# Fitting a helical minibinder to a Ruminococcus recombinase

A tyrosine projects from one helix of the target, with greasy side chains and acidic residues for neighbors. This mixed surface belongs to a recombinase family protein from Ruminococcus, and the sequence shown may be just one domain of it.

Target: MIAAIPPLGYKFGKGSELALNPVAAEVVRYIFDMYLIVQNLSDVARLCNAHGFTGQLGKPFTSHSIGKILRNPVYCGYRVFNGHLKPVKTPVIITPDDFDEVQQLLCARNVLVGRKCRKTTIRINEIGE

Starting binder: NNKKIIARIRRVLDFLERKLGPKYREKIKKMFEKVDKAESGEISIKELKKAFFELAIEIHSDQ

The two are predicted to dock like this:
Amino acid sequence: MIAAIPPLGYKFGKGSELALNPVAAEVVRYIFDMYLIVQNLSDVARLCNAHGFTGQLGKPFTSHSIGKILRNPVYCGYRVFNGHLKPVKTPVIITPDDFDEVQQLLCARNVLVGRKCRKTTIRINEIGE
Amino acid sequence: NNKKIIARIRRVLDFLERKLGPKYREKIKKMFEKVDKAESGEISIKELKKAFFELAIEIHSDQ
């Protein structure tokens, strides 16, 4: 059985709970901030790699790995359960506002390149309504 | 809006200052001055972003 690996920015804490990995959490913050500035997955990956930042297991970043990080709601304290965002006990790295803005940009990018924006459009700020 | 992009650029500069060491320290300090000018309205957000992208390209090309 393959053991689970915590998302970048976290380490396993007590039990199954995620704890903050402070060094990696700064890299996650950088990834979100840079995407919000340059709005280009490949450029963010190249800048991360050029600075010597590494992903999980020491792997370099790609546009795909940057995209997976940007779409993961764990960074603002949520998980997807049966199509709904549910709170989880995790340290928050990214604000809901920044996360939602990234989702809008990623959706707009897919439309520009001829792909559909699939899945839920549930925004973190709309949870509980 | 303009406050959000200024704050993001400041956060990135704080991070890069800690990670890149003294090689880029002077250039990063000059970039913080431009952030302050953008906050005061002395330069536009477009000018700030252009200067920031030029710095990012310079750091990237040195790798």

The 63-residue binder meets the site with helices 1 and 3. All structures here are computed, and the outcomes are likewise calculated from the modelled interface, not measured. Each round makes a mutation in the template, meaning the best design so far, and compares the two.

## The contact face of helix 1

Round 1 tests L16V. As long as this mutation is included, the binder is predicted to track the template closely. Leucine at this position rests against the target's H51, and the shorter valine still reaches it. Elsewhere, the binder's F53 and A56 pick up the target's D43 and L47, respectively, while the binder's R11 loses its salt bridge to D98. Either hydrophobic side chain seems adequate, and the template keeps L16.

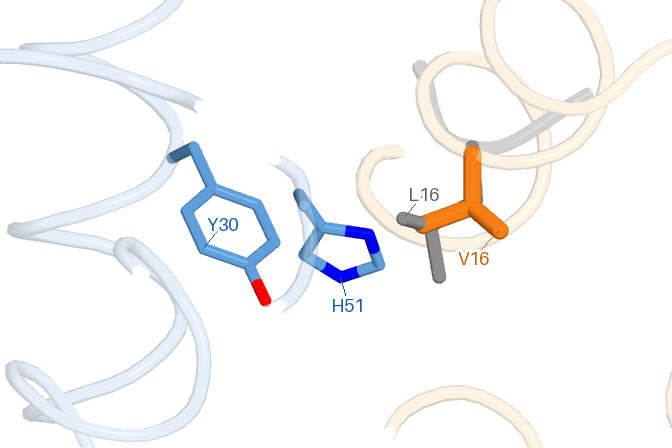
L16V beside the target's Y30 and H51, with the old side chain in gray, the new one in orange and target residues in blue. Each close-up shows one of several predicted models, with close polar atoms joined by dashes; the text counts only contacts that most of the models share.

Round 2 tries R8F, which on its own appears to disfavor predicted binding strongly. The arginine lies along the target's L36 and I37 and forms salt bridges with D98 and E101. Phenylalanine has a rigid ring and no charge, and the mutant cannot be placed reliably on the target, so there are no new contacts to interpret. R8 stays.

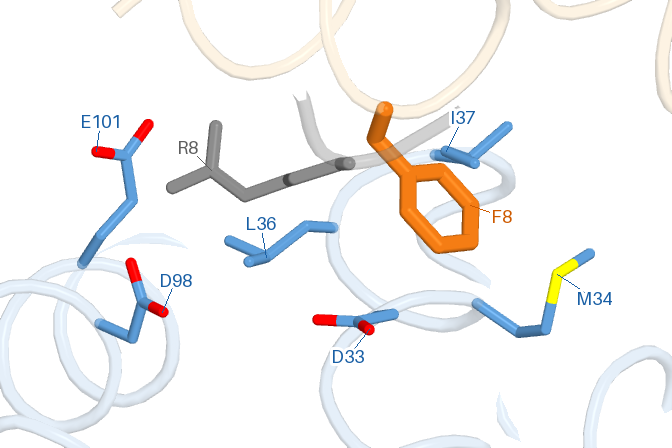
R8F with the target's D33, M34, L36, I37, D98 and E101.

Should the binder carry L20A, as in round 3, its affinity is expected to hold steady. The leucine only grazes the target's H51, and alanine makes no consistent contact, although the binder's H60 now meets that histidine. A side chain so peripheral probably has little to lose by being shortened. The template is unchanged.

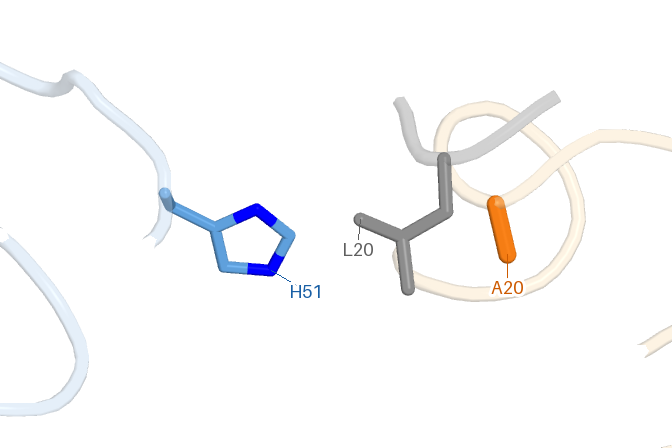
L20A near the target's H51.

Round 4 assesses I9M, and in the model the binder outperforms the template. Both residues lean on the target's I37, and the binder's F53 gains a contact with D43. Methionine is longer and more flexible than the β-branched isoleucine and may settle more comfortably against I37, though the contacts alone do not establish why. I9M enters the template.

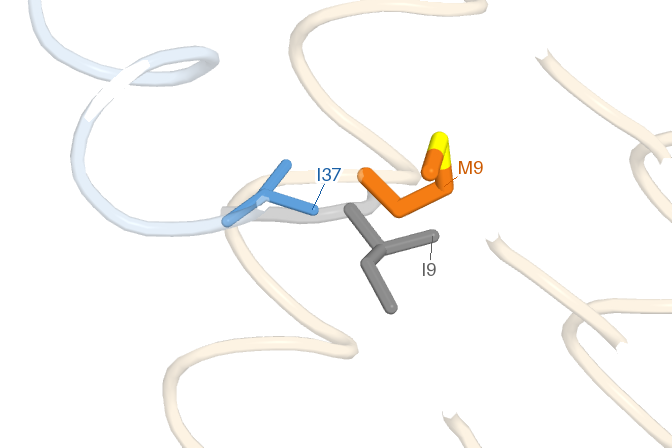
I9M next to the target's I37.

## Helix 1 beside the target's loop

If we introduce K19T in round 5, the prediction is steady binding. Lysine has a long hydrocarbon stem, which here lies against F53 in a loop of the target. Threonine gives up that contact and merely brushes the target's H51. The stem evidently contributes little, but threonine offers no advantage, so K19 remains.

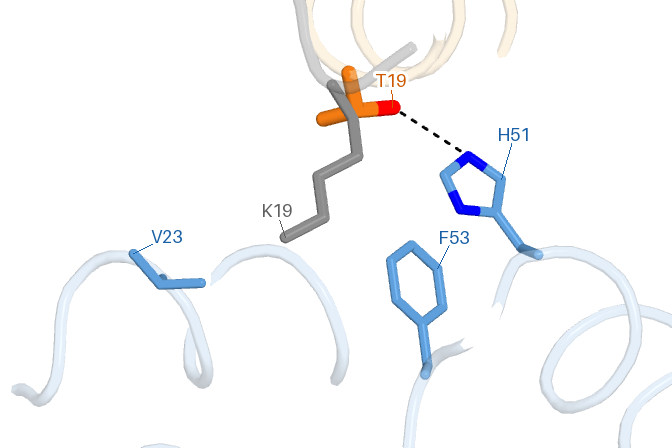
K19T among the target's V23, H51 and F53.

With F15V, the mutation of round 6, the binder is expected to stay level with the template. The phenylalanine touches the target's E26, Y30 and F53, and valine reaches the same residues despite its smaller size. The binder's R8 also gains a salt bridge to D33, and its K19 a hydrogen bond to the backbone of the target's G52. An aromatic ring seems optional here, even beside aromatic partners. The mutation is not carried forward.

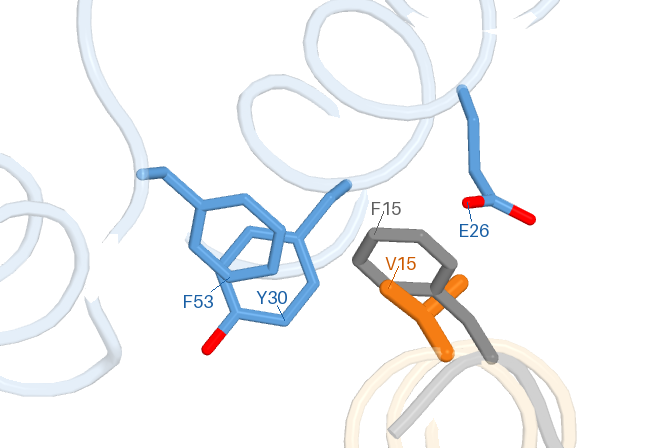
F15V facing the target's E26, Y30 and F53.

Round 7 tries K19S, which taken alone appears binding-neutral in the model. Serine keeps only a faint touch on the target's F53, where lysine makes fuller contact. Since both small hydroxyl residues are tolerated, position 19 probably needs neither length nor positive charge. The template again keeps its lysine.

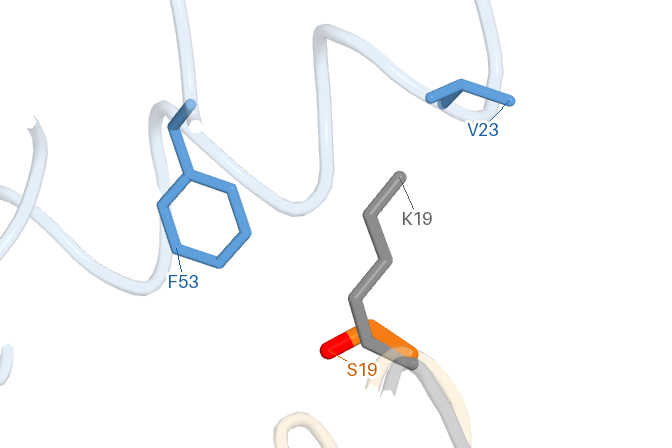
K19S near the target's V23 and F53.

## The acidic patch

Round 8 places R8F in the template that now contains M9. Should the binder carry it, predicted affinity falls sharply. This time the contacts can be read: phenylalanine still meets the target's L36 and I37, but loses arginine's contact with D33 and its salt bridges to D98 and E101. The lost charge, the shape of the ring or both could be responsible. R8 is retained.

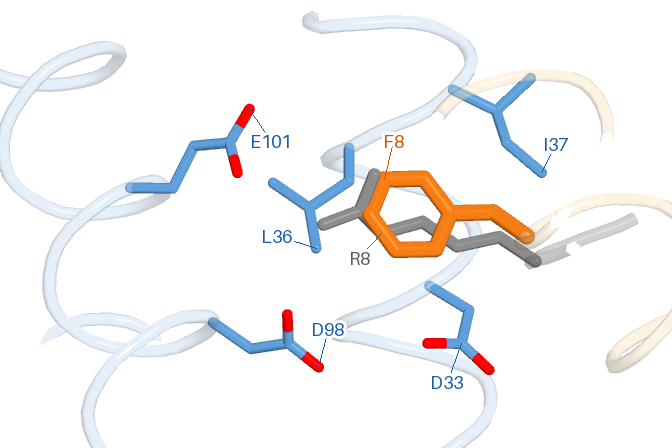
R8F beside the target's D33, L36, I37, D98 and E101.

Round 9 assesses R8L, and the modelled binder performs like the template. Leucine also forfeits the salt bridges, yet it stays in contact with the target's D33 as well as L36 and I37. Meanwhile the binder's K4 forms a new salt bridge with D98, which may compensate in part.

Losing the charge at position 8 therefore cannot by itself explain the phenylalanine result. A more plausible inference is that an aliphatic chain fits this surface where a broad, rigid ring does not. The template keeps R8.

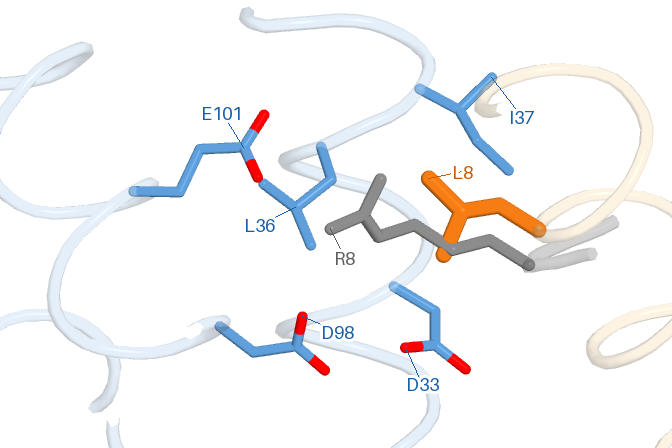
R8L with the target's D33, L36, I37, D98 and E101.

## Helix 3 against the target's helices

If we introduce K49I in round 10, we see tighter predicted binding. The lysine lies against the target's I37 and donates a hydrogen bond to its backbone. Isoleucine cannot make that bond but preserves the side-chain contact, and the binder's R8 gains a salt bridge to D33. A compact nonpolar group may suit I37 better than a flexible charged one, particularly as an exposed hydrogen bond must compete with water. K49I joins I9M in the template.

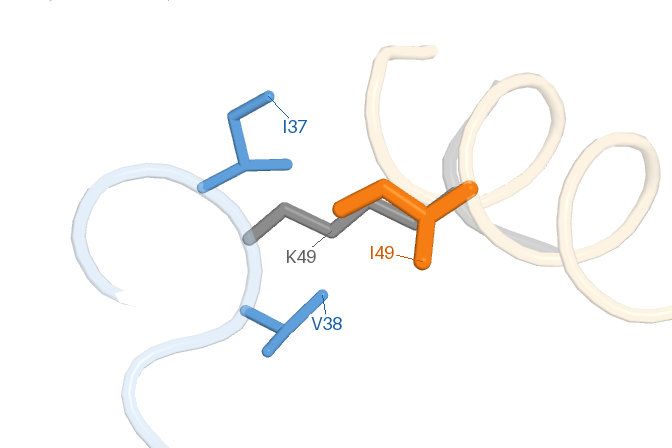
K49I beside the target's I37 and V38.

Round 11 brings A56Q. As long as it is included, the binder is predicted to outbind the template. Alanine scarcely reaches the target's L47, A50 and H51. Glutamine extends along L47 and H51 and forms hydrogen bonds with Y30 and H51. Its methylene groups can cover nonpolar surface while its amide engages the polar groups of the rings, a combination that likely accounts for the gain.

Other contacts shift too. The binder's L16 now meets the target's Y30, and its I57 meets R46 and L47. In exchange, the binder's I5 leaves I37, its F52 leaves L47, and its R8 no longer lies so snugly along D33. A56Q is carried forward.

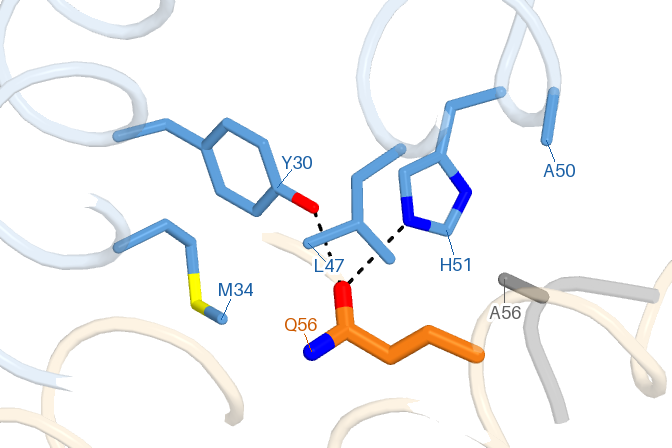
A56Q among the target's Y30, M34, L47, A50 and H51.

## Around the face of helix 3

Taken on its own, E58D in round 12 appears to leave predicted binding unchanged. Neither glutamate nor aspartate makes lasting contact with the target. Removing a methylene while keeping the charge gives the interface little to respond to, and E58 stays.

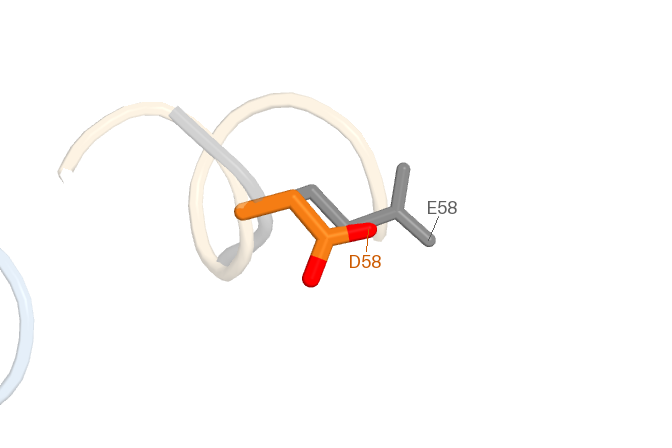
E58D, with no target residue close enough to be drawn.

Should the binder carry F53M, as in round 13, its computed affinity holds steady. The binder's phenylalanine rests on the target's D43, R46 and L47. Methionine keeps D43 and trades the others for V38, while the binder's R8 exchanges its salt bridge to D33 for a simple contact. This stretch of the target seems to accept more than one arrangement of a large hydrophobic side chain. The template keeps phenylalanine.

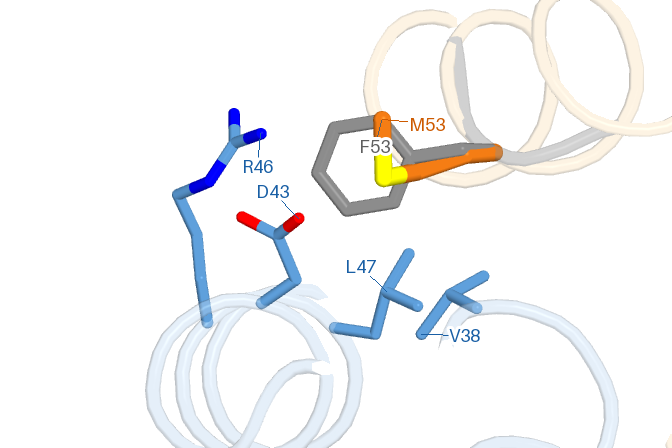
The binder's F53M with the target's V38, D43, R46 and L47.

Round 14 assesses I57N, and the binder is predicted to match the template. Isoleucine sits against the target's R46 and L47, which the polar asparagine only skims. The binder's F52 gains contact with I37 and its Q56 lies closer to Y30, while its L16 loses Y30. Its R8 again touches D33 without the salt bridge. These shifts may offset one another, or position 57 may simply contribute little. I57 remains.

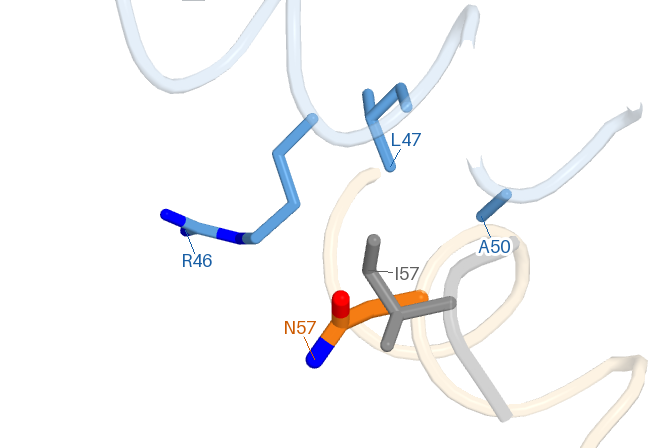
I57N near the target's R46, L47 and A50.

If we introduce A51E in round 15, the model shows steady binding. Neither residue at this binder position has a consistent partner on the target, so the added charge presumably faces solvent. The binder's I49 picks up the target's V38, and its R8 once more keeps contact with D33 while losing that salt bridge. The mutation is not adopted.

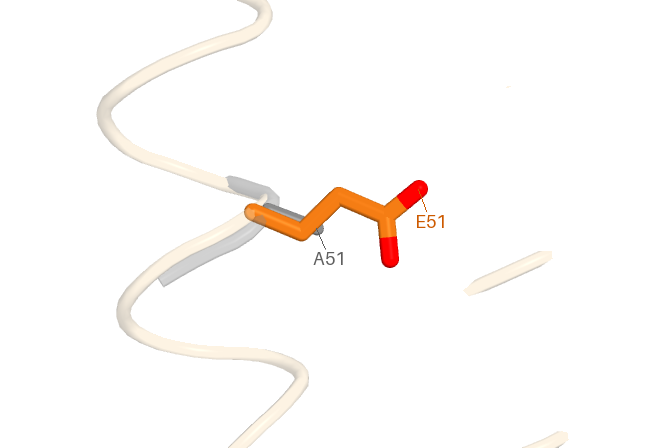
A51E in the binder, with no target residue near enough to show.

With F52D in round 16, the binder is expected to track the template closely. Phenylalanine lies against the target's M34, which aspartate hardly reaches. The binder's Q56 also stops resting on H51, and its H60 loses both its contact with A50 and its hydrogen bond to that residue's backbone. The contacts do not explain why these losses cost so little. F52 stays.

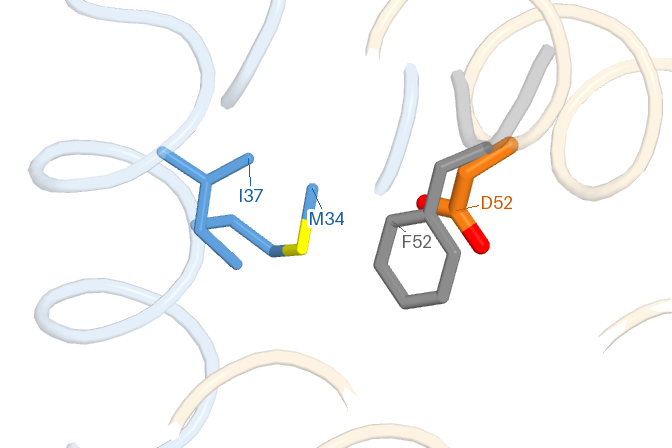
F52D beside the target's M34 and I37.

## The assembled interface

The best design is the template established in round 11, carrying I9M+K49I+A56Q. It is predicted to bind far better than the starting design, and its interface is modelled with confidence.

Final binder: NNKKIIARMRRVLDFLERKLGPKYREKIKKMFEKVDKAESGEISIKELIKAFFELQIEIHSDQ

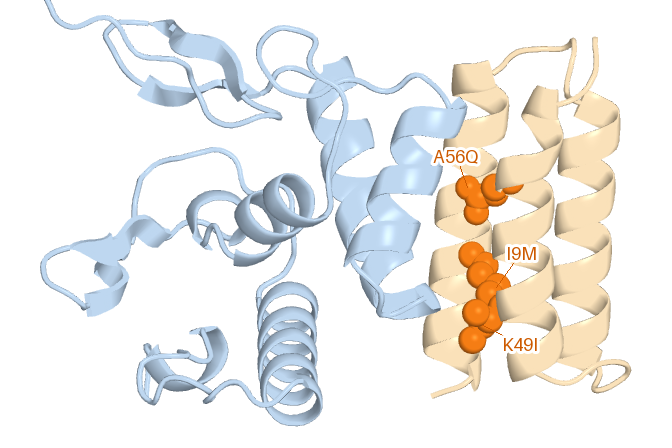
The whole final complex, with the target in pale blue, the binder in pale orange and the side chains that differ from the start as orange spheres.

## What the target wants

The predictions favor nonpolar side chains around the target's I37, with methionine at binder position 9 and isoleucine at 49. At position 56 they favor glutamine, which is long enough to lie against the target's L47 and H51 and can hydrogen-bond to Y30 and H51. The binder's V12 covers the target's Y30, D33 and M34, and its H60 engages A50 and H51, although neither position is tested by mutation.

The target's acids are paired with basic residues on helix 1: K4 with E101, R11 with D33, R18 with E26, and R8 with D33, D98 and E101. Only R8 is varied, and the predictions accept either arginine or leucine there, both of which lie along the target's L36 and I37. Phenylalanine at position 8 is the clear thing to avoid.

Binder positions 15, 16, 19, 20, 52, 53 and 57 tolerate the single substitutions tried, as do 51 and 58 away from the interface, though such changes may not be harmless in combination. Overall, the predictions favor hydrophobic cover for the target's I37, an amide within reach of Y30 and H51, and a nonaromatic side chain at position 8 beside the acidic patch.